# Nanobody replacements against a GGDEF domain-containing protein

The target is a GGDEF domain-containing protein from an Acidobacteriota bacterium: MELESIPAYSGFRGGQVGQPYNEAAFRHFLHVDRRRAERSTRSLLLVLVAVRQSAGRSAKLTDATAAALFRGLDACVREVDFVGWYREGHVAAAVLPQGVKAAGEVTHLVAERVLRALKKLLPAEQSRNVRVRVVRLGGRVRI

The starting nanobody, numbered sequentially along its chain, is: QVQLQESGGGLVQAGGSLRLSCAASGNTSSLWLMGWYRQAPGKEREFVAAILDEGSTGYADSVKGRFTISRDNAKNTVYLQMNSLKPEDTAVYYCASGFTLYWGQGTQVTVSS

Predicted structure:
């Protein structure tokens, strides 16, 4: 199935070359990559970043914090396919291509690297509450 | 494009040691994450160890305490020190960079009882 282009969402700076995608565009390109991975033995990594407030909820991010998170994601994992909003205003994300399914130990290393990089970019109060999750998508899952 | 070349494999008795090397050349942008994988006959390739350019490491449970990954960033080389080798460690060992986007050709390790 040929996918139509997704326009940049109004009210956000996503959609320009080198800028983070808004939620609709990010989820569209993520969907495309997931479909390709499901038809092969390849997988991808989805890196998710949020700042927790309390009770497991994520904080609404200021523009400054969002810019720092996207800059950190783009800079620290070098082979990023794209970055954008997984959940607009709350969860920043990056998609990374992968040749074979990542081991849990590798995803842990990547999560720690991202966390360390973001803590250098954020004020102490936000840095204490930033959370990073790495999710493996595609490929065969072992039981 | 990065090129990865493994060396140091061979035949060793159980309980012995080997040190593998992986030299990288060409486009080194993927070397922020390097790792060792292995494939025994009839099995899928499996993770052994990984290392980031700042030195953080991770290991498969089956090799923790016996294997040590390290790197020399000046030489663009990663190493795998394998101690207390067991027959089940017999495999072709592959170096990888990035998220397993680039692979070496492998080096055979055979552990005899």
């Amino acid at each position: 199935m040929e996918l139509e282009s997704i326009p940049a969402y109004s009210g956000f700076r996503g959609g320009q070359v080198g800028q983070p995608y808004n939620e609709a565009a990010f989820r569209h390109f993520l969907h495309v990559d997931r479909r390709r991975a499901e038809r092969s033995t390849r997988s991808l990594l989805l890196v998710l970043v949020a700042v927790r407030q309390s009770a497991g909820r994520s904080a609404k991010l200021t523009d400054a914090t969002a810019a720092a998170l996207f800059r950190g994601l783009d800079a620290c994992v070098r082979e990023v396919d794209f970055v954008g909003w997984y959940r607009e205003g709350h969860v920043a994300a990056a998609v990374l291509p992968q040749g074979v399914k990542a081991a849990g130990e590798v995803t842990h290393l990547v999560a720690e690297r991202v966390l360390r990089a973001l803590k250098k970019l954020l004020p102490a109060e936000q840095s204490r509450n930033v959370r990073v999750r790495v999710v493996r998508l595609g490929g065969r899952v072992r039981i | 494009q990065v090129q990865l070349q493994e060396s140091g494999g061979g035949l060793v008795q159980a309980g012995g040691s080997l040190r593998l090397s992986c030299a990288a050349s060409g486009n080194t942008s993927s070397l922020w994450l390097m790792g060792w994988y292995r494939q025994a006959p009839g099995k899928e390739r499996e993770f052994v160890a990984a290392i980031l350019d700042e030195g953080s490491t991770g290991y498969a449970d089956s090799v923790k305490g016996r294997f040590t990954i390290s790197r020399d960033n000046a030489k663009n080389t990663v190493y795998l020190q394998m101690n207390s080798l067991k027959p089940e460690d017999t495999a072709v060992y592959y170096c990888a960079s990035g998220f397993t986007l680039y692979w070496g050709q492998g080096t055979q390790v055979t552990v005899s009882s």

All structures and effects described here are computer predictions, and none has been confirmed by experiment.

1. The first candidate changes the nanobody's CDR3 loop, G to S at position 98, where the glycine only grazes target E79. The replacement is expected to enhance affinity. Serine rests against E79, although binder F99 loses its contact with target V106. A small side chain probably fills a little spare room and may also steady the loop. This design becomes the current lead.

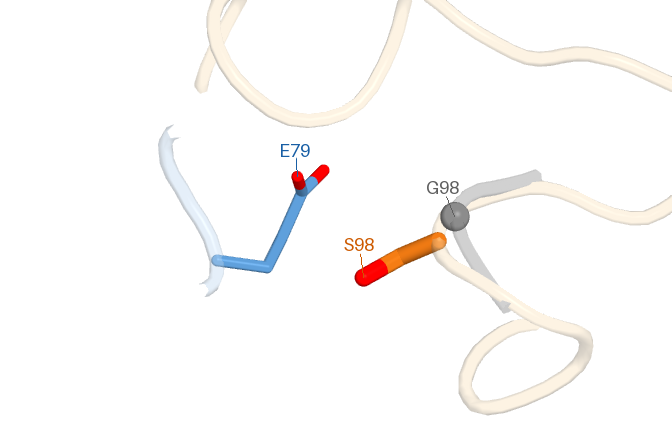
G to S at position 98 beside target E79, with the old side chain in gray, the new one in orange and target residues in blue. Here and below, any dashes link polar atoms that lie close in one sampled model; the text follows the consensus of the predictions, so the two can differ.

2. Next comes S to H at position 98, in place of the serine lying against target E79. Affinity is expected to fall, so serine stays. Histidine hydrogen-bonds to target Q98 and touches target V106, but no longer packs on E79. New contacts need not add up to a gain, and the ring may be too bulky for this spot.

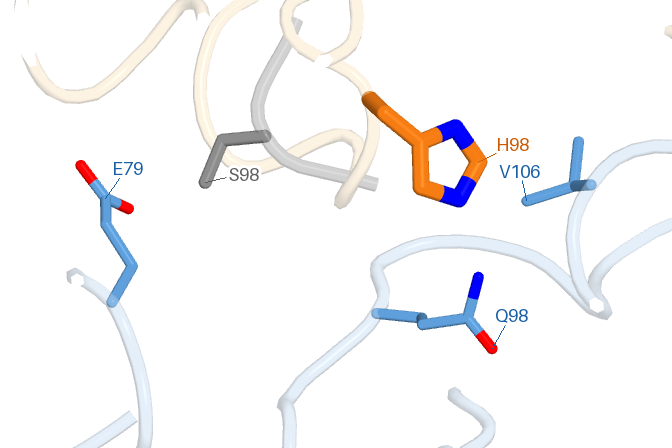
S to H at position 98, with target E79, Q98 and V106.

3. In CDR2, L to V at position 52 shortens a side chain that packs against L109 and R113 on a target helix. Predicted affinity is essentially unchanged, and leucine is kept. Valine only brushes L109, R113 and R116, while binder E54 gains packing against R113, which may offset the looser fit.

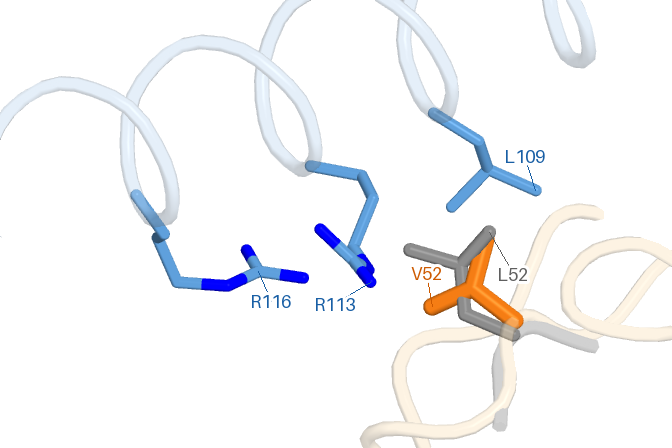
L to V at position 52, with target L109, R113 and R116.

4. This candidate carries S to I at position 30 in CDR1, where serine makes only glancing contact with target E79. No real change in affinity is expected, and the current lead stands. Isoleucine packs against E79, but binder S98 stops doing so, so one contact may simply substitute for the other.

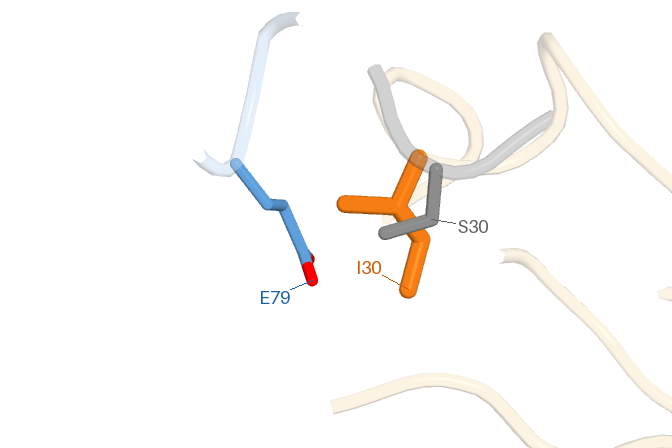
S to I at position 30, with target E79.

5. Three replacements arrive together: W to I at position 32, F to R at position 99 and L to Q at position 101. Binder W32 packs against target V77 and R113 and hydrogen-bonds to E79 and the V77 backbone. Binder F99 sits against target L45, L96, Q98 and V110, with a backbone hydrogen bond to G99, while binder L101 covers target P97 and Q98. The combination is expected to reduce affinity sharply and is dropped. No reliable binding arrangement emerges, so new contacts cannot be read. Removing the tryptophan ring or putting a charge among nonpolar residues could be costly, but the three effects cannot be separated.

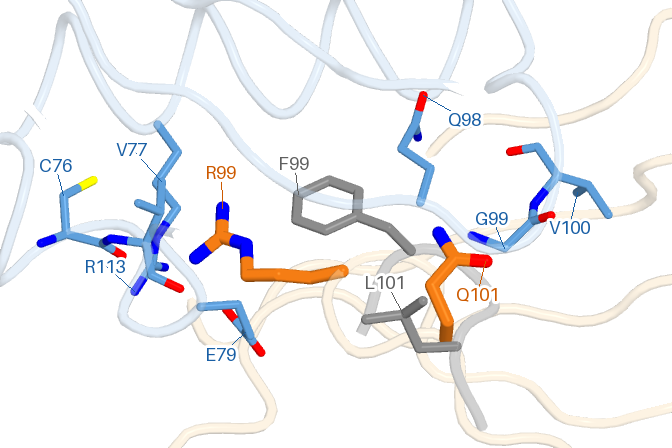
F to R at position 99 and L to Q at position 101, laid onto the earlier design's pose near target V77, E79, Q98 and G99.

6. The CDR2 replacement T to S at position 57 trims a methyl group from a residue that scarcely reaches target L109. It is expected to leave affinity about where it is, and threonine remains. Serine is just as marginal a neighbor of L109, suggesting that the methyl group contributes little.

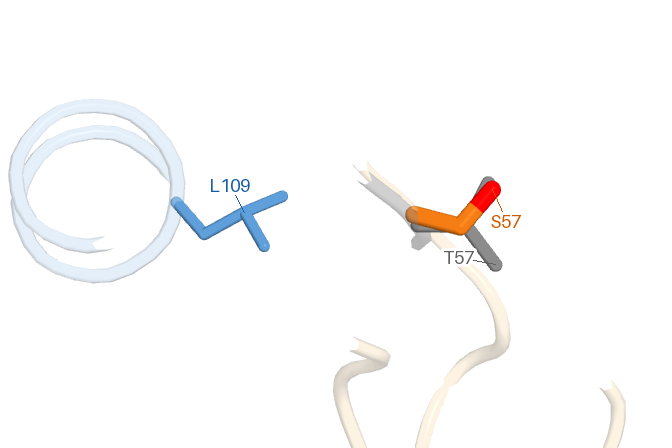
T to S at position 57, with target L109.

7. This candidate combines L to D at position 52, E to Y at position 54 and L to N at position 101. In the current lead, L52 packs on target L109 and R113, E54 forms a salt bridge with target R113, and L101 rests on target P97 and Q98. A large drop in affinity is expected, and none of the three is kept. D52 only skims L109 and R116, Y54 leans on R116 without the salt bridge, and N101 just reaches G99. Binder S98 also loses its packing on E79. Giving up nonpolar contacts and a charge pair at once probably explains the drop, though each share is unknown.

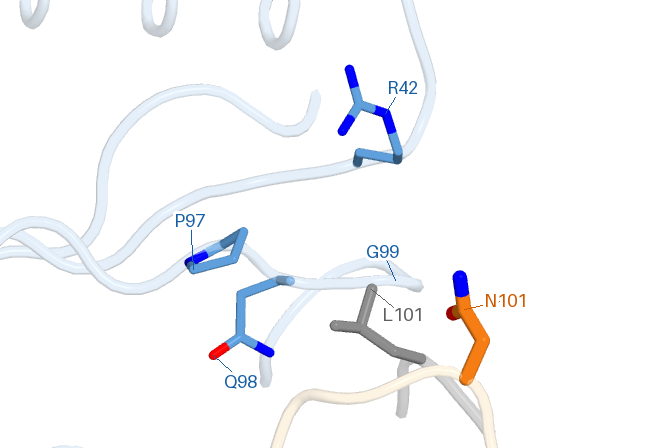
L to N at position 101, with target R42, P97, Q98 and G99.

8. Position 98 is revisited with S to Y, again replacing the serine that touches target E79. This is expected to reduce affinity, so S98 is retained. Tyrosine reaches target V100, A102 and V106, and the binder shifts to make new contacts through S30, Y37 and F99. However, binder F99 loses its packing on target Q98 and its backbone hydrogen bond to G99, and binder T100 loses its bond to the target V100 backbone. As with histidine, a ring seems too large here, in this case pulling CDR3 away from its backbone partners.

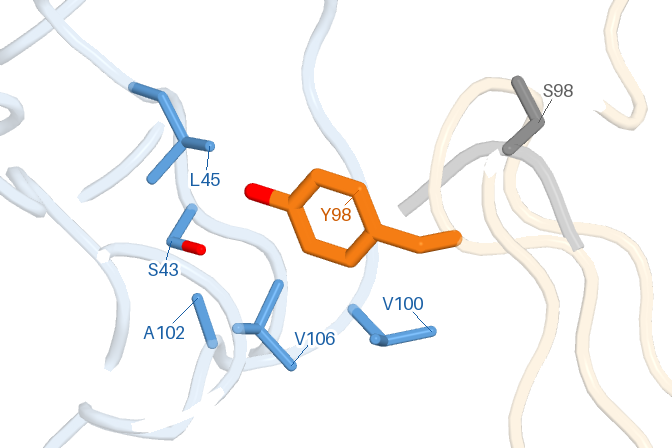
S to Y at position 98, with the old binder laid onto the new pose near target L45, V100, A102 and V106.

9. In CDR2, A to I at position 50 enlarges a residue that lightly touches target V106 and L109. The expected result is a steep loss of affinity, and alanine stays. The complex can no longer be modelled with confidence. Light contact does not guarantee free space, and the branched side chain may crowd the target helix or neighboring binder residues.

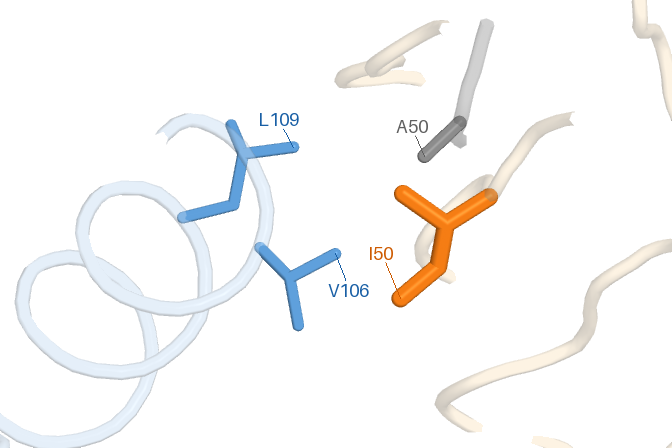
A to I at position 50, with target V106 and L109.

10. The next replacement is F to I at position 99. The phenylalanine packs against target L45, L96, Q98 and V110 and makes a backbone hydrogen bond to target G99. The change is expected to enhance affinity, making this the current lead. Isoleucine keeps the packing on L45, Q98 and V110 but gives up L96 and the backbone bond. Binder S30 now hydrogen-bonds to target E79 and binder T100 to target Q98, while binder S98 and L101 lose their packing on E79 and Q98, respectively. A smaller residue may let the surrounding loops settle into better polar contacts.

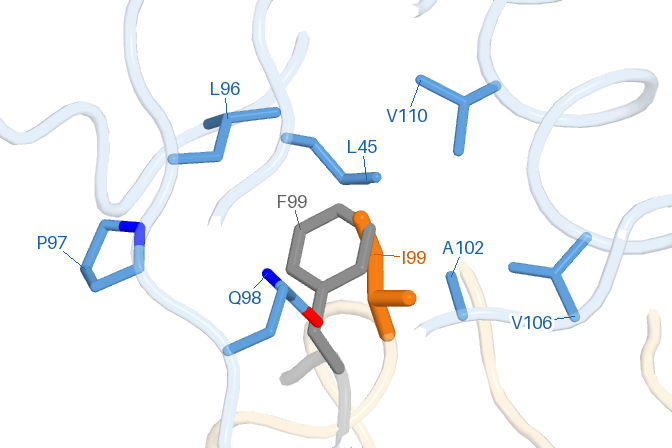
F to I at position 99, with target L45, L96, Q98 and V110 among the surrounding residues.

11. Here the replacement is L to F at position 101, where leucine now lies against target E79 and P97. Lower affinity is expected, and the current lead is unchanged. Phenylalanine makes only faint contact with target R42. Binder S30 gains packing on E79, but binder I99 loses L45 and Q98, and binder S29 loses R78. With these neighbors, the ring apparently finds no good seat and unsettles the loop.

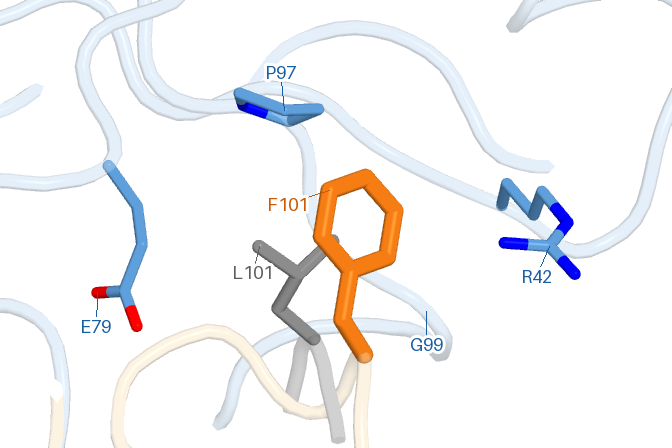
L to F at position 101, with target R42, E79, P97 and G99.

12. This candidate joins S to I at position 30, I to N at position 99 and L to F at position 101. Beforehand, S30 hydrogen-bonds to target E79, I99 packs on target L45, Q98 and V110, and L101 touches target E79 and P97. Together they are expected to enhance affinity, and all three enter the current lead. I30 packs against E79, N99 hydrogen-bonds to E79 and restores the backbone bond to G99, and F101 lies across R42, P97, Q98 and G99. Binder S29 loses its contacts with target R78, and binder T100 loses its backbone bond to Q98. On their own, I30 was neutral in an earlier lead and F101 was unfavorable beside I99. Asparagine may therefore position the loop so that the ring fits, but it is never tested alone and the gain belongs to the set.

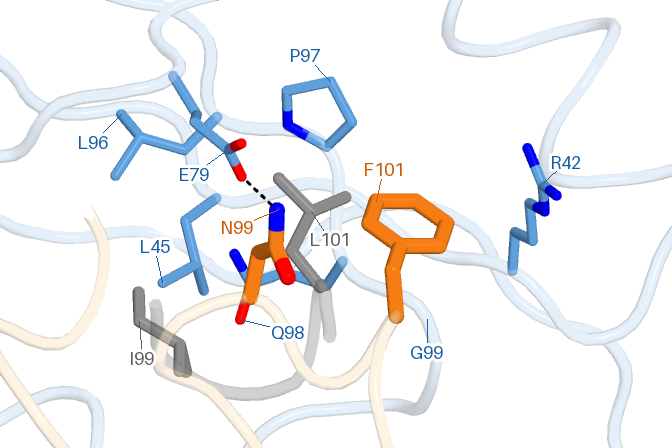
I to N at position 99 and L to F at position 101, with target R42, E79, P97, Q98 and G99.

13. The same sites change again: I to K at position 30, N to H at position 99 and F to Y at position 101. I30 packs on target E79, N99 bonds to target E79 and G99, and F101 covers target R42, P97, Q98 and G99. Affinity is expected to fall a long way, so the current lead holds. K30 and H99 both pack on E79, and H99 still hydrogen-bonds to it, but the backbone bond to G99 disappears. Y101 retains only R42, and binder E54 loses its salt bridge to R113. The larger CDR3 residues may lift that loop off the target, though no single cause is isolated.

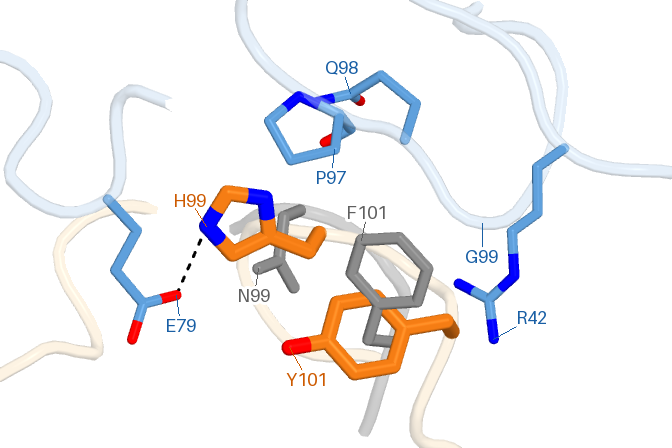
N to H at position 99 and F to Y at position 101, with target R42, E79, P97, Q98 and G99.

14. An all-aromatic set follows: W to Y at position 32, N to F at position 99 and F to Y at position 101. W32 packs against target V77, R78, V110 and R113 and bonds to the V77 backbone. N99 holds target E79 and G99, and F101 spans target R42, P97, Q98 and G99. The set is expected to reduce affinity greatly and is discarded. The prediction yields no dependable complex to inspect. Phenylalanine at 99 was compatible with earlier leads, so suspicion falls on losing W32, adding a hydroxyl at 101, or crowding two rings into CDR3.

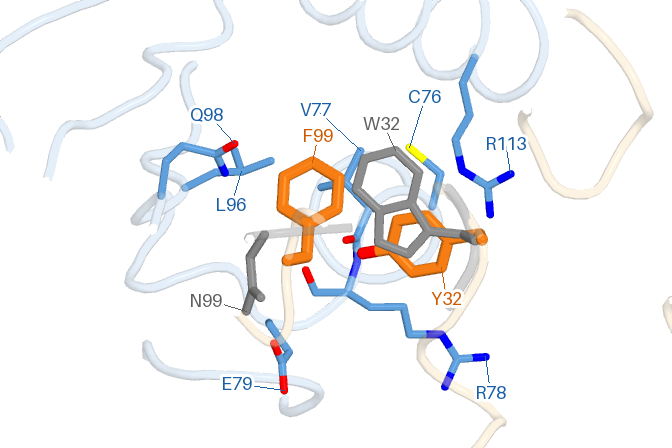
W to Y at position 32 and N to F at position 99, laid onto the earlier design's pose near target V77, R78, E79 and R113.

15. This candidate makes I to R at position 30, L to I at position 52 and Y to R at position 59. I30 rests on target E79, L52 packs against target L109 and R113, and Y59 hardly meets target E105. The three are expected to reduce affinity and are not adopted. R30 hydrogen-bonds to the target backbone at D74 and V77, I52 packs on L109, E112 and R113, and R59 remains at the fringe of E105. Binder D53 gains packing on R113, while W32 trades its V77 and R78 contacts for C76. That displacement of the tryptophan is a plausible cost, but it cannot be assigned to one replacement.

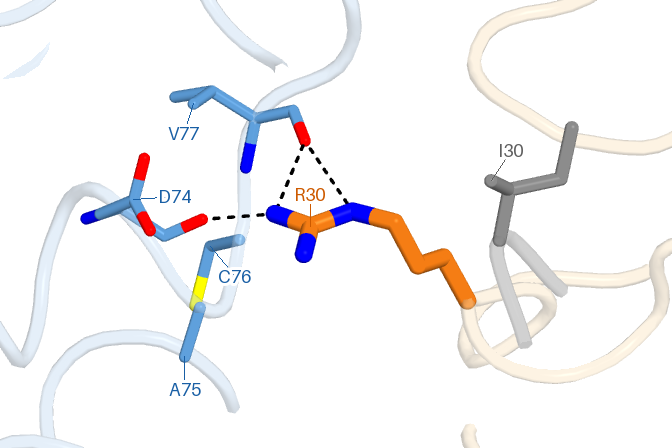
I to R at position 30, with the old binder laid onto the new pose near target D74, A75, C76 and V77.

The best design overall is candidate 12, which is expected to bind far more strongly than the starting nanobody and has a confidently predicted interface. It carries S to I at position 30, G to S at position 98, F to N at position 99 and L to F at position 101.

Its sequence is: QVQLQESGGGLVQAGGSLRLSCAASGNTSILWLMGWYRQAPGKEREFVAAILDEGSTGYADSVKGRFTISRDNAKNTVYLQMNSLKPEDTAVYYCASSNTFYWGQGTQVTVSS

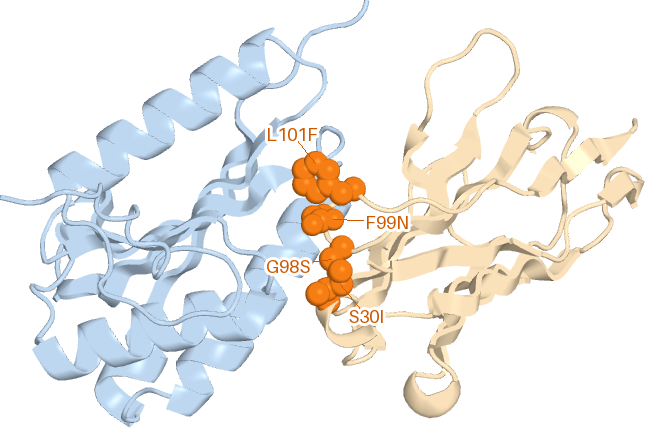
The final complex, with the target in pale blue, the binder in pale orange and side chains that differ from the start as orange spheres.

For this target, the predictions favor a CDR3 that fits closely along the target's P97 to V100 stretch. That means a small serine at binder position 98, an asparagine at 99 bonding to target E79 and G99, T100 bonding to the target backbone, and a phenylalanine at 101 covering target R42 through its ring and lying along P97 to G99. The phenylalanine is favored only in the combination with N99 and I30, which packs on E79.

Along the target helices, the favored designs keep binder W32 against V77, R78, V110 and R113, and a nonpolar residue at 52 beside L109. Acidic D53 and E54 pair with target R113 and R116. Framework F47 and W103 add packing around target V100 to V106, although neither is varied.

The predictions argue against rings at binder position 98, a bulky residue at 50, and F101 beside I99. They also disfavor every combination that removes W32, puts a polar residue or tyrosine at 101, or places a positive charge at 30, though those replacements are never tested singly.